A nanobody against proteasome assembly chaperone 1

The starting design is a 118-residue nanobody set against a mostly helical surface of proteasome assembly chaperone 1 from Chrysomelinae. Every structure here is predicted, and every binding outcome is computed from those models rather than measured.

Target: MSSCLFGEIVEPTTRALVNEDIDFPPYVEVPQEWEGNTEVPKEVDTLIFLETDNLNKIFSSCIIHDNKPVCKLKNGGIKIFNVGDDKYIVTFFEEKQFNTGQIVEALSDWIFIAENIYTITTDSICKYQNFDLVDHPSSVIRIISNSSTRNTLEYVQLEPPNLVTGLGSSVLTYCIHMKMRKCTLFIAYMDISPLDFLNSGAILSLLKKLKIKVRNSHIQDNNVLASNLYI

Starting design: QVQLVEYGGGSVQAGGYLRLSCVASGSDYPILRMGWYRQAPGKERELVASIDFLGNANYADSVKGRFTISRDNAKNTVYLQMNSLKPEDTAVYYCAATIPRLSGKLYWGQGTQVTVSS

The two are predicted to dock like this:
């Protein structure tokens, strides 16, 4: 039962949840420590949040090698990369100084201007619940979106009882609050063992569908081969 | 162009309660964080409570457990339920908000007086 009576973003209609039961310590204003060019571009076609370390490794290996971010929030674990065609990728590695609400606030100008917003997160394949599947695939991608059920790219909506939390959920919740932006959360259920690159094919396929240029990389060609050698 | 209007101030005896509200209007942008500050005569303005768009609240130590902040995003309204009021809570209470595209600038209401008699 919600303790709030006034229709805030307490009970969203989506499977993306914000953990509102966490009491933070007394408010302490932590200054934002930005580096680089913090001016938001005039046009942002696509803004993609990569929420997890394994996604950041895929990004670094297959898309951005030694290119510098346009800016970073040092004490918030955020880097923003220009990947061409007015497309930007935000990498995130959790920092203890900021919660996800504060991260969304720090990026609110980017989120406001972007035409299309995507968040990508990962979780263990063993947490994915779908009793209708006959074979268990090595990875499963599902979506939660604030747009129509005929969402682009032909991915399937996340089925009950599955739920998602984290930065992607906070971004989606903010976009629902805005009512003016399309946001799609992708959750990739995959084997997140120490060989994360063996499961990168589904993530790279998603990024290609989002029109992100993937550099020629041995990893994307070897997902099946690496799986065979692993045996 | 963004306007914040406070309601609900007044005079009350110690141990009493008041509920403040603040309505934001004139913004084409969603309100990120809303909050309440207060300023007693001869003192600097201080944060009382704030709440982000996700509903995460923060409180000054002096009001924790006695005051509750909440917001209604559909109405761009923030509330402050003030219980167990003390004479030390006497101040002008100001609503504040932050909005995208304005680099963290706080917008302020005109303030509402709260007076707590001993």
């Amino acid at each position: 039962m919600s303790s709030c009576l006034f229709g805030e973003i307490v009970e969203p209609t989506t499977r993306a949840l914000v953990n509102e039961d966490i009491d933070f310590p007394p408010y302490v204003e932590v200054p934002q420590e930005w580096e680089g060019n913090t001016e938001v571009p005039k046009e942002v076609d696509t803004l993609i949040f990569l929420e997890t370390d394994n996604l950041n490794k895929i990004f670094s290996s297959c898309i951005i090698h030694d290119n510098k971010p346009v800016c970073k929030l040092k004490n918030g674990g955020i880097k923003i990369f220009n990947v061409g065609d007015d497309k930007y990728i935000v990498t995130f590695f959790e920092e203890k100084q900021f919660n996800t609400g504060q991260i969304v606030e720090a990026l609110s100008d980017w989120i406001f201007i972007a035409e299309n917003i995507y968040t990508i997160t990962t979780d263990s394949i063993c947490k994915y619940q779908n009793f209708d599947l006959v074979d268990h695939p090595s990875s499963v991608i599902r979506i939660i979106s604030n747009s129509s059920t005929r969402n682009t790219l032909e991915y399937v909506q996340l089925e009950p009882p599955n739920l998602v939390t984290g930065l992607g959920s906070s971004v989606l919740t903010y976009c629902i609050h805005m009512k003016m932006r399309k946001c799609t959360l992708f959750i990739a259920y995959m084997d997140i063992s120490p060989l994360d690159f063996l499961n990168s094919g589904a993530i790279l396929s998603l990024l290609k569908k989002l029109k992100i240029k993937v550099r020629n990389s041995h990893i994307q060609d070897n997902n099946v081969l690496a799986s065979n050698l692993y045996i | 162009q963004v306007q914040l209007v406070e309601y609900g101030g007044g005079s009350v005896q110690a141990g009493g309660y008041l509920r403040l509200s603040c309505v934001a209007s004139g913004s084409d942008y969603p309100i990120l964080r809303m909050g309440w500050y207060r300023q007693a005569p001869g003192k600097e303005r201080e944060l009382v409570a704030s709440i982000d768009f996700l509903g995460n609240a923060n409180y000054a130590d002096s009001v924790k457990g006695r005051f509750t902040i909440s917001r209604d995003n559909a109405k761009n309204t923030v509330y402050l339920q003030m219980n167990s009021l003390k004479p030390e809570d006497t101040a002008v209470y100001y609503c504040a908000a932050t909005i995208p595209r304005l680099s963290g600038k706080l917008y302020w209401g005109q303030g509402t007086q709260v007076t707590v008699s001993s």

Numbering runs sequentially along each chain, with no antibody scheme. In the binder's CDR1, Tyr29 lies against target Phe112, Pro30 against target His177 and Met178, and Leu32 against target Ser108 and Tyr174, while Arg33 forms a salt bridge with target Glu105. In CDR2, Phe53 meets target Gly101, Val104 and Tyr174, and Leu54 meets target Val18, Ser170 and Thr173. From CDR3, Arg101 reaches target Asp109 and Phe112. Each design is made from the best so far, called the parent.

The first design changes Ile31 to Thr in CDR1, for a predicted gain. Isoleucine only grazes target His177, whereas threonine has a backbone hydrogen bond to it in a shifted pose. The smaller, more polar side chain may let the loop settle differently, though a backbone bond need not depend on it. Thr31 is carried forward.

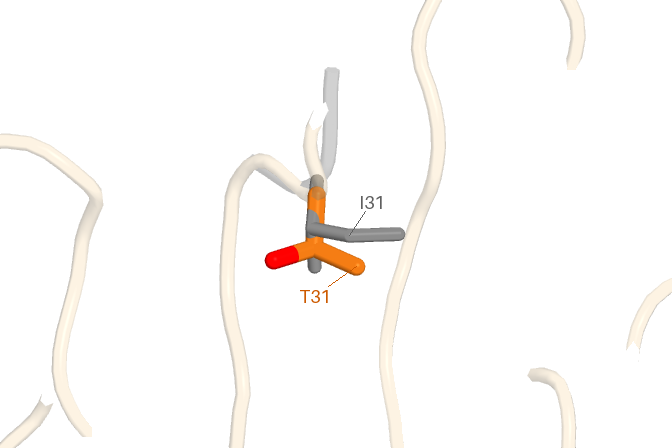
Ile31 to Thr, with the old side chain gray and the new one orange; target residues, blue in close-ups, are too distant to be drawn here. Here and below, any dashes link polar atoms that lie close in one sampled model; the text goes by what most predictions agree on, which may be fewer bonds.

Changing Leu102 to Arg in CDR3 leaves predicted binding about the same. Neither side chain keeps a steady contact with the target, so the added charge appears to find no partner. The parent keeps Leu102.

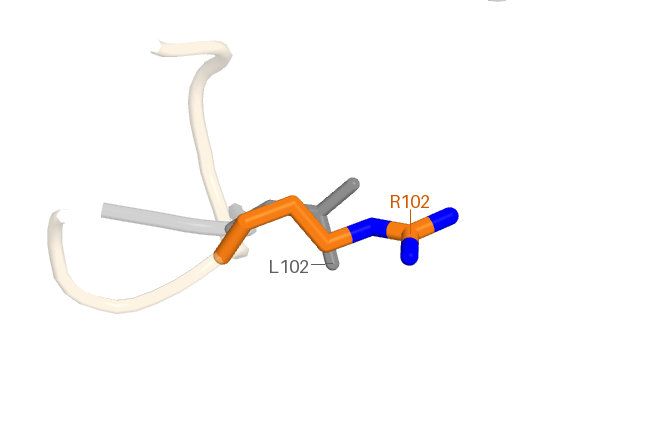
Leu102 to Arg, with no target residue near enough to draw.

With Pro30 to Gly, the nanobody is predicted to bind more weakly. The proline ring rests on target His177 and Met178, while glycine only brushes Met178 and the pose shifts. In this parent, nothing seems to make up for the lost packing, and Pro30 stays.

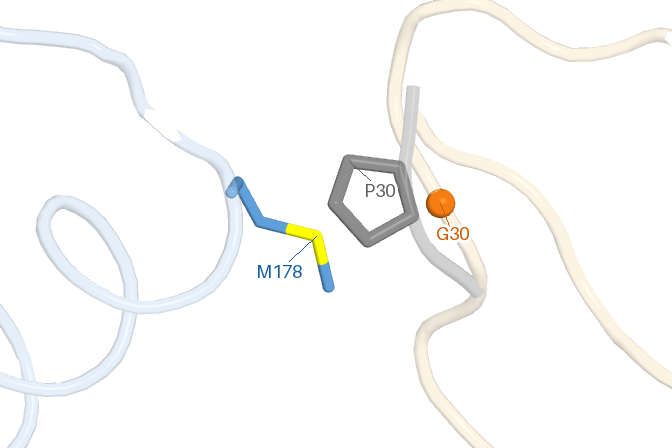
Pro30 to Gly, beside target Met178.

The next design combines Asp28 to Thr in CDR1 with Gly104 to Thr and Leu106 to Ala in CDR3, and gives a predicted gain. None of these positions holds a steady target contact before or after. The pose shifts, but the contacts do not explain the gain, and no single change can take the credit. All three enter the parent.

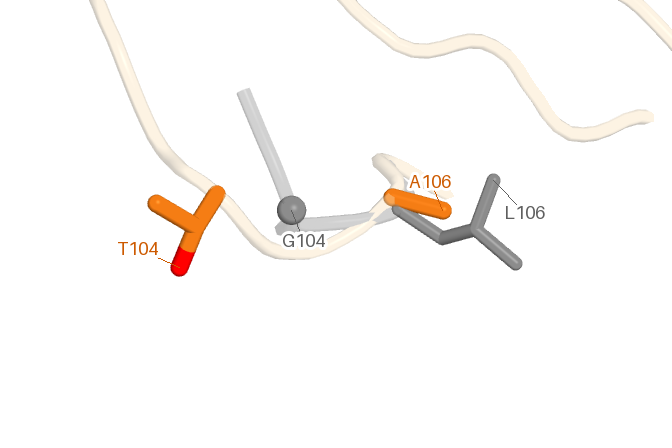
Leu106 to Ala and Gly104 to Thr, with no target residue within drawing range.

Tyr29 to Thr, Leu32 to Arg and Ala57 to Leu together bring a large predicted loss. In the parent, Tyr29 covers target Phe112 and Met178, Leu32 sits against target Glu105 and Tyr174, and Ala57 in CDR2 skims target Phe24. The variant cannot be placed with confidence. Removing an aromatic ring from a hydrophobic patch or pushing a charge into a packed site could each be costly, but the effects are not separated.

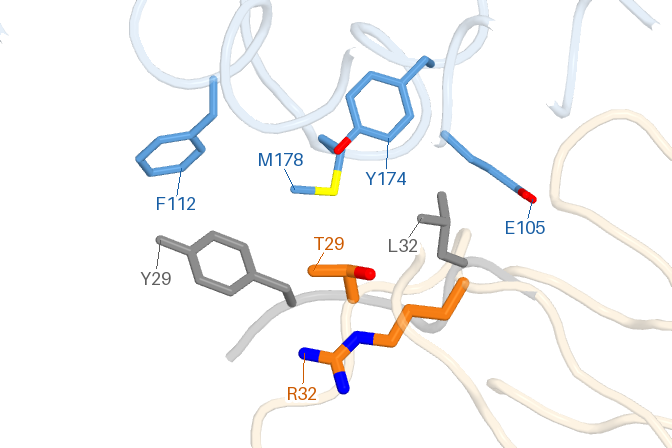
Leu32 to Arg and Tyr29 to Thr, with target Glu105, Phe112, Tyr174 and Met178.

A design carrying Arg33 to Gly, Ala57 to Ile and Tyr59 to Phe is predicted to bind much more weakly. The salt bridge from Arg33 to target Glu105 disappears, as do the faint CDR2 contacts of Ala57 with target Phe24 and Tyr59 with target Tyr27. In the shifted pose, binder Asp52 no longer sits near the like charge of target Glu105, but any relief is evidently too small. The missing salt bridge is a plausible cause, though it is not isolated here.

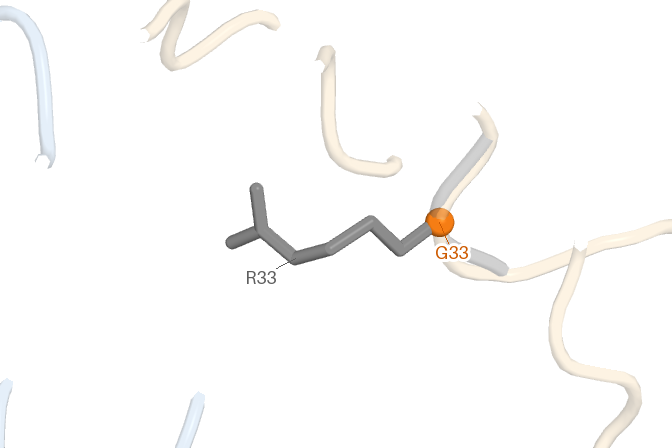
Arg33 to Gly, with no target residue close enough to show.

Arg33 to Tyr, on its own, gives a predicted loss. Tyrosine hydrogen bonds to target Glu105 and leans on target Phe24. As the pose shifts, binder Phe53 picks up target Gly101 and binder Asp52 is no longer close to target Glu105. Since these apparent benefits fall short, the acidic target residue probably favors a positive partner over a neutral hydrogen bond donor. Arg33 stays.

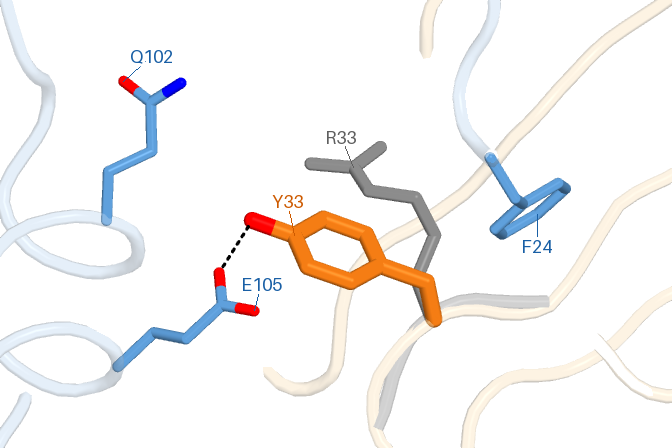
Arg33 to Tyr, with target Phe24, Gln102 and Glu105.

Changing Phe53 to His, Leu54 to Lys and Arg101 to Asn produces a large predicted loss. The parent's Phe53 nestles among target Val104, Thr173, Tyr174 and His177, with Leu54 alongside on target Val18, Ser170 and Thr173. Its Arg101 pairs with target Asp109 and lies against target Phe112. No reliable pose emerges for the variant. Making the hydrophobic CDR2 pair polar may be responsible, although the three changes cannot be judged apart.

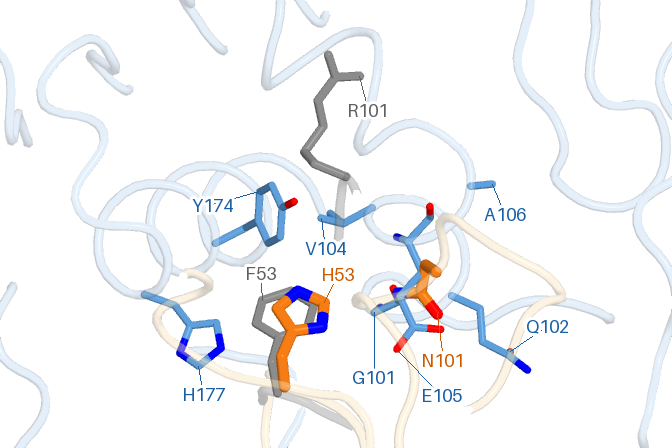
Arg101 to Asn and Phe53 to His, with target residues including Val104, Glu105, Tyr174 and His177.

Pro30 to Gly returns on the current parent, and predicted binding is essentially unchanged. Glycine again makes only light contact, here with target His177 and Met178. The shifted pose costs binder Phe53 its contact with target His177 and binder Arg101 its salt bridge, but binder Tyr29 gains target Met180 and binder Leu32 gains target Met178. This new packing may offset the losses, which suggests that the value of proline depends on the surrounding sequence. The parent retains Pro30.

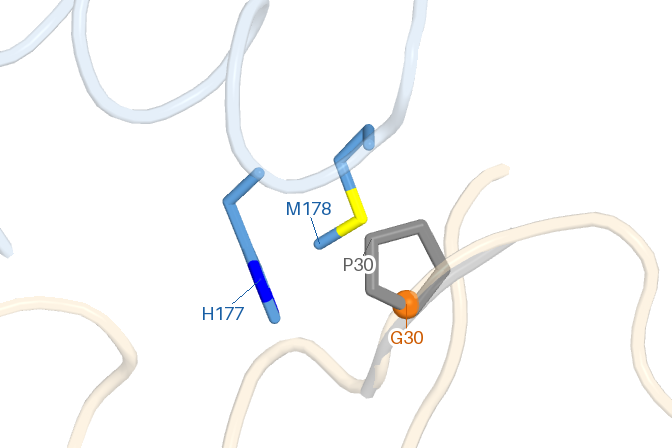
Pro30 to Gly, with target His177 and Met178.

Reverting Thr31 to Ile causes a large predicted loss. The backbone hydrogen bond to target His177 survives, and the pose shifts so that binder Phe53 also touches target Glu105. Threonine is thus favored in both backgrounds, but that hydrogen bond cannot be the whole reason, and the contacts leave the size of the loss unexplained.

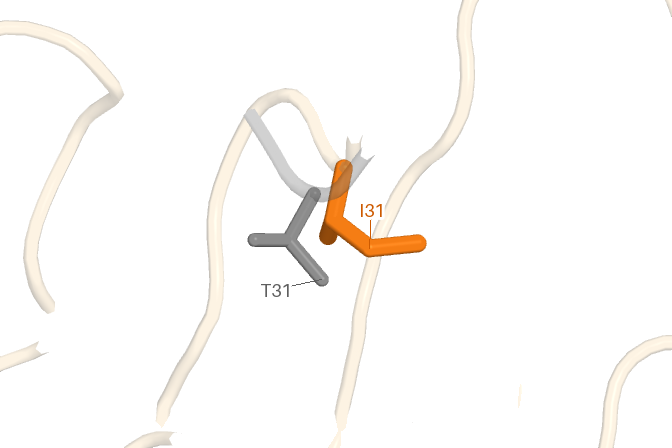
Thr31 to Ile, with no target residue near enough to appear.

With Ser50 to Phe, Phe53 to Gln and Arg101 to Ile, the design is predicted to bind far more weakly. In the parent, Ser50 of CDR2 just reaches target Tyr27, Phe53 occupies the patch around target Tyr174, and Arg101 bridges to target Asp109. The variant's placement is too uncertain to read contacts from. Added bulk at binder position 50, the lost ring at 53 and the replacement at 101 could all contribute.

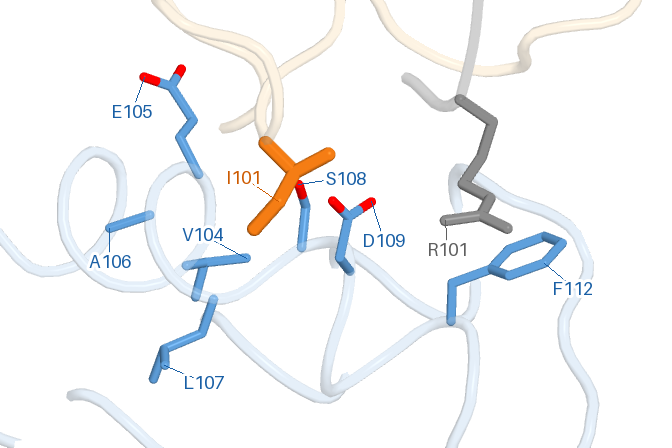
Arg101 to Ile, with target residues including Glu105, Ser108, Asp109 and Phe112.

Phe53 to Val alone gives a large predicted loss. Phenylalanine spans target Val104, Thr173, Tyr174 and His177. With valine the nanobody adopts a different pose, in which this residue touches target Glu105 and Tyr174 and has a backbone hydrogen bond to Glu105. Hydrophobic character alone seems insufficient, and the site probably needs the reach of the large, flat ring. That fits the losses in the combined designs carrying histidine or glutamine here.

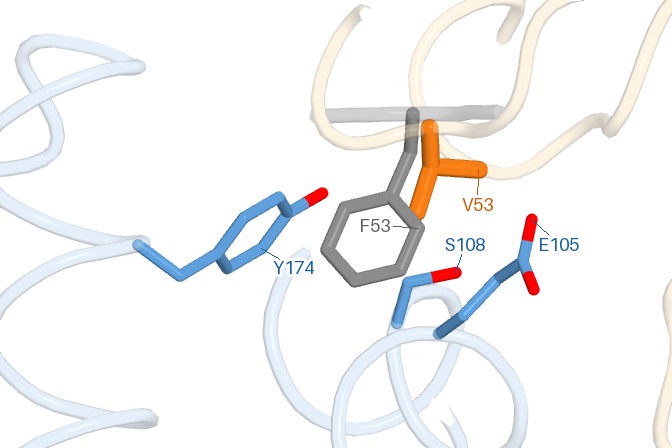
Phe53 to Val, with target Glu105, Ser108 and Tyr174.

After Leu54 to Tyr, the nanobody is predicted to bind much more weakly. Leucine fits against target Val18, Ser170 and Thr173, while the tyrosine variant yields no trustworthy pose. A longer, rigid side chain with a polar tip may not fit that space. Leu54 stays.

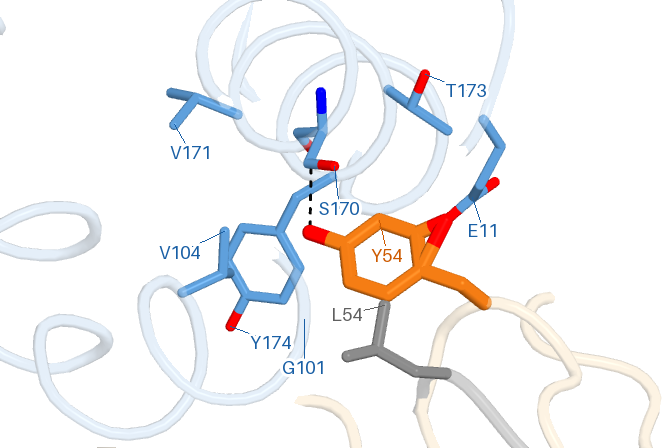
Leu54 to Tyr, with target residues including Val104, Ser170, Thr173 and Tyr174.

With Arg101 to Gly in CDR3, the design is predicted to bind more tightly. Glycine gives up the salt bridge to target Asp109 and only grazes target Phe112. In the shifted pose, binder Thr104 hydrogen bonds to target Ser108, binder Tyr29 reaches target Met180 and binder Leu32 reaches target Met178, while binder Leu54 leaves target Ser170. Removing a long side chain and freeing the backbone may let the loops seat better, outweighing the lost charge pair. Gly101 is kept.

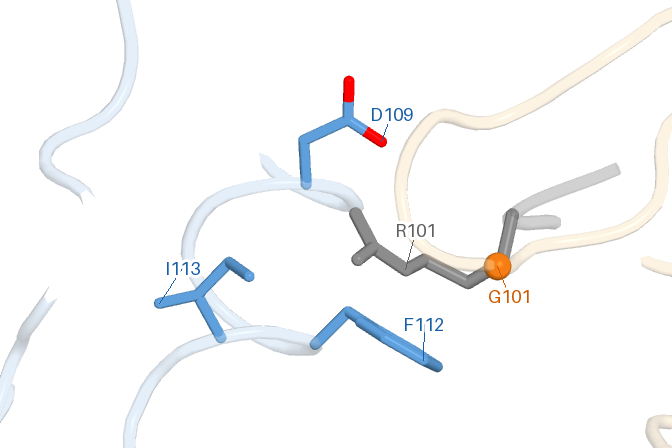
Arg101 to Gly, with target Asp109, Phe112 and Ile113.

This last design is the best overall, with a confidently modelled interface and a large predicted gain over the start. It carries Asp28 to Thr, Ile31 to Thr, Arg101 to Gly, Gly104 to Thr and Leu106 to Ala.

Final design: QVQLVEYGGGSVQAGGYLRLSCVASGSTYPTLRMGWYRQAPGKERELVASIDFLGNANYADSVKGRFTISRDNAKNTVYLQMNSLKPEDTAVYYCAATIPGLSTKAYWGQGTQVTVSS

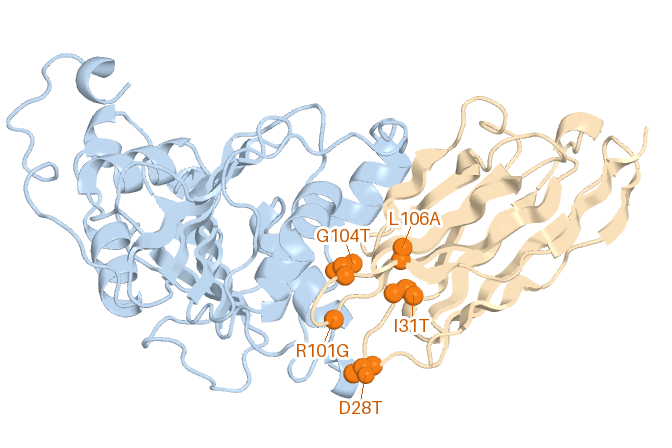
The whole final complex, with the target pale blue, the binder pale orange and the side chains that differ from the start as orange spheres.

Against this target, the predictions favor an interface carried by CDR1 and CDR2. Single changes support a large aromatic ring at binder position 53 against target Val104, Thr173, Tyr174 and His177, a leucine-sized aliphatic side chain at binder 54, a positive charge at binder 33 facing target Glu105, and threonine over isoleucine at binder 31. Binder Tyr29 and Leu32 cover the hydrophobic surface around target Phe112, Tyr174 and Met178, although they are tested only in combination, and binder Pro30 helps in one background but is dispensable in another.

In CDR3, the models prefer glycine to arginine at 101, with binder Thr104 then hydrogen bonding to target Ser108 and Asp109. They disfavor shrinking binder Phe53, enlarging Leu54 to tyrosine or removing the charge of Arg33, and, less certainly, putting polar or charged side chains at the binder's hydrophobic contacts.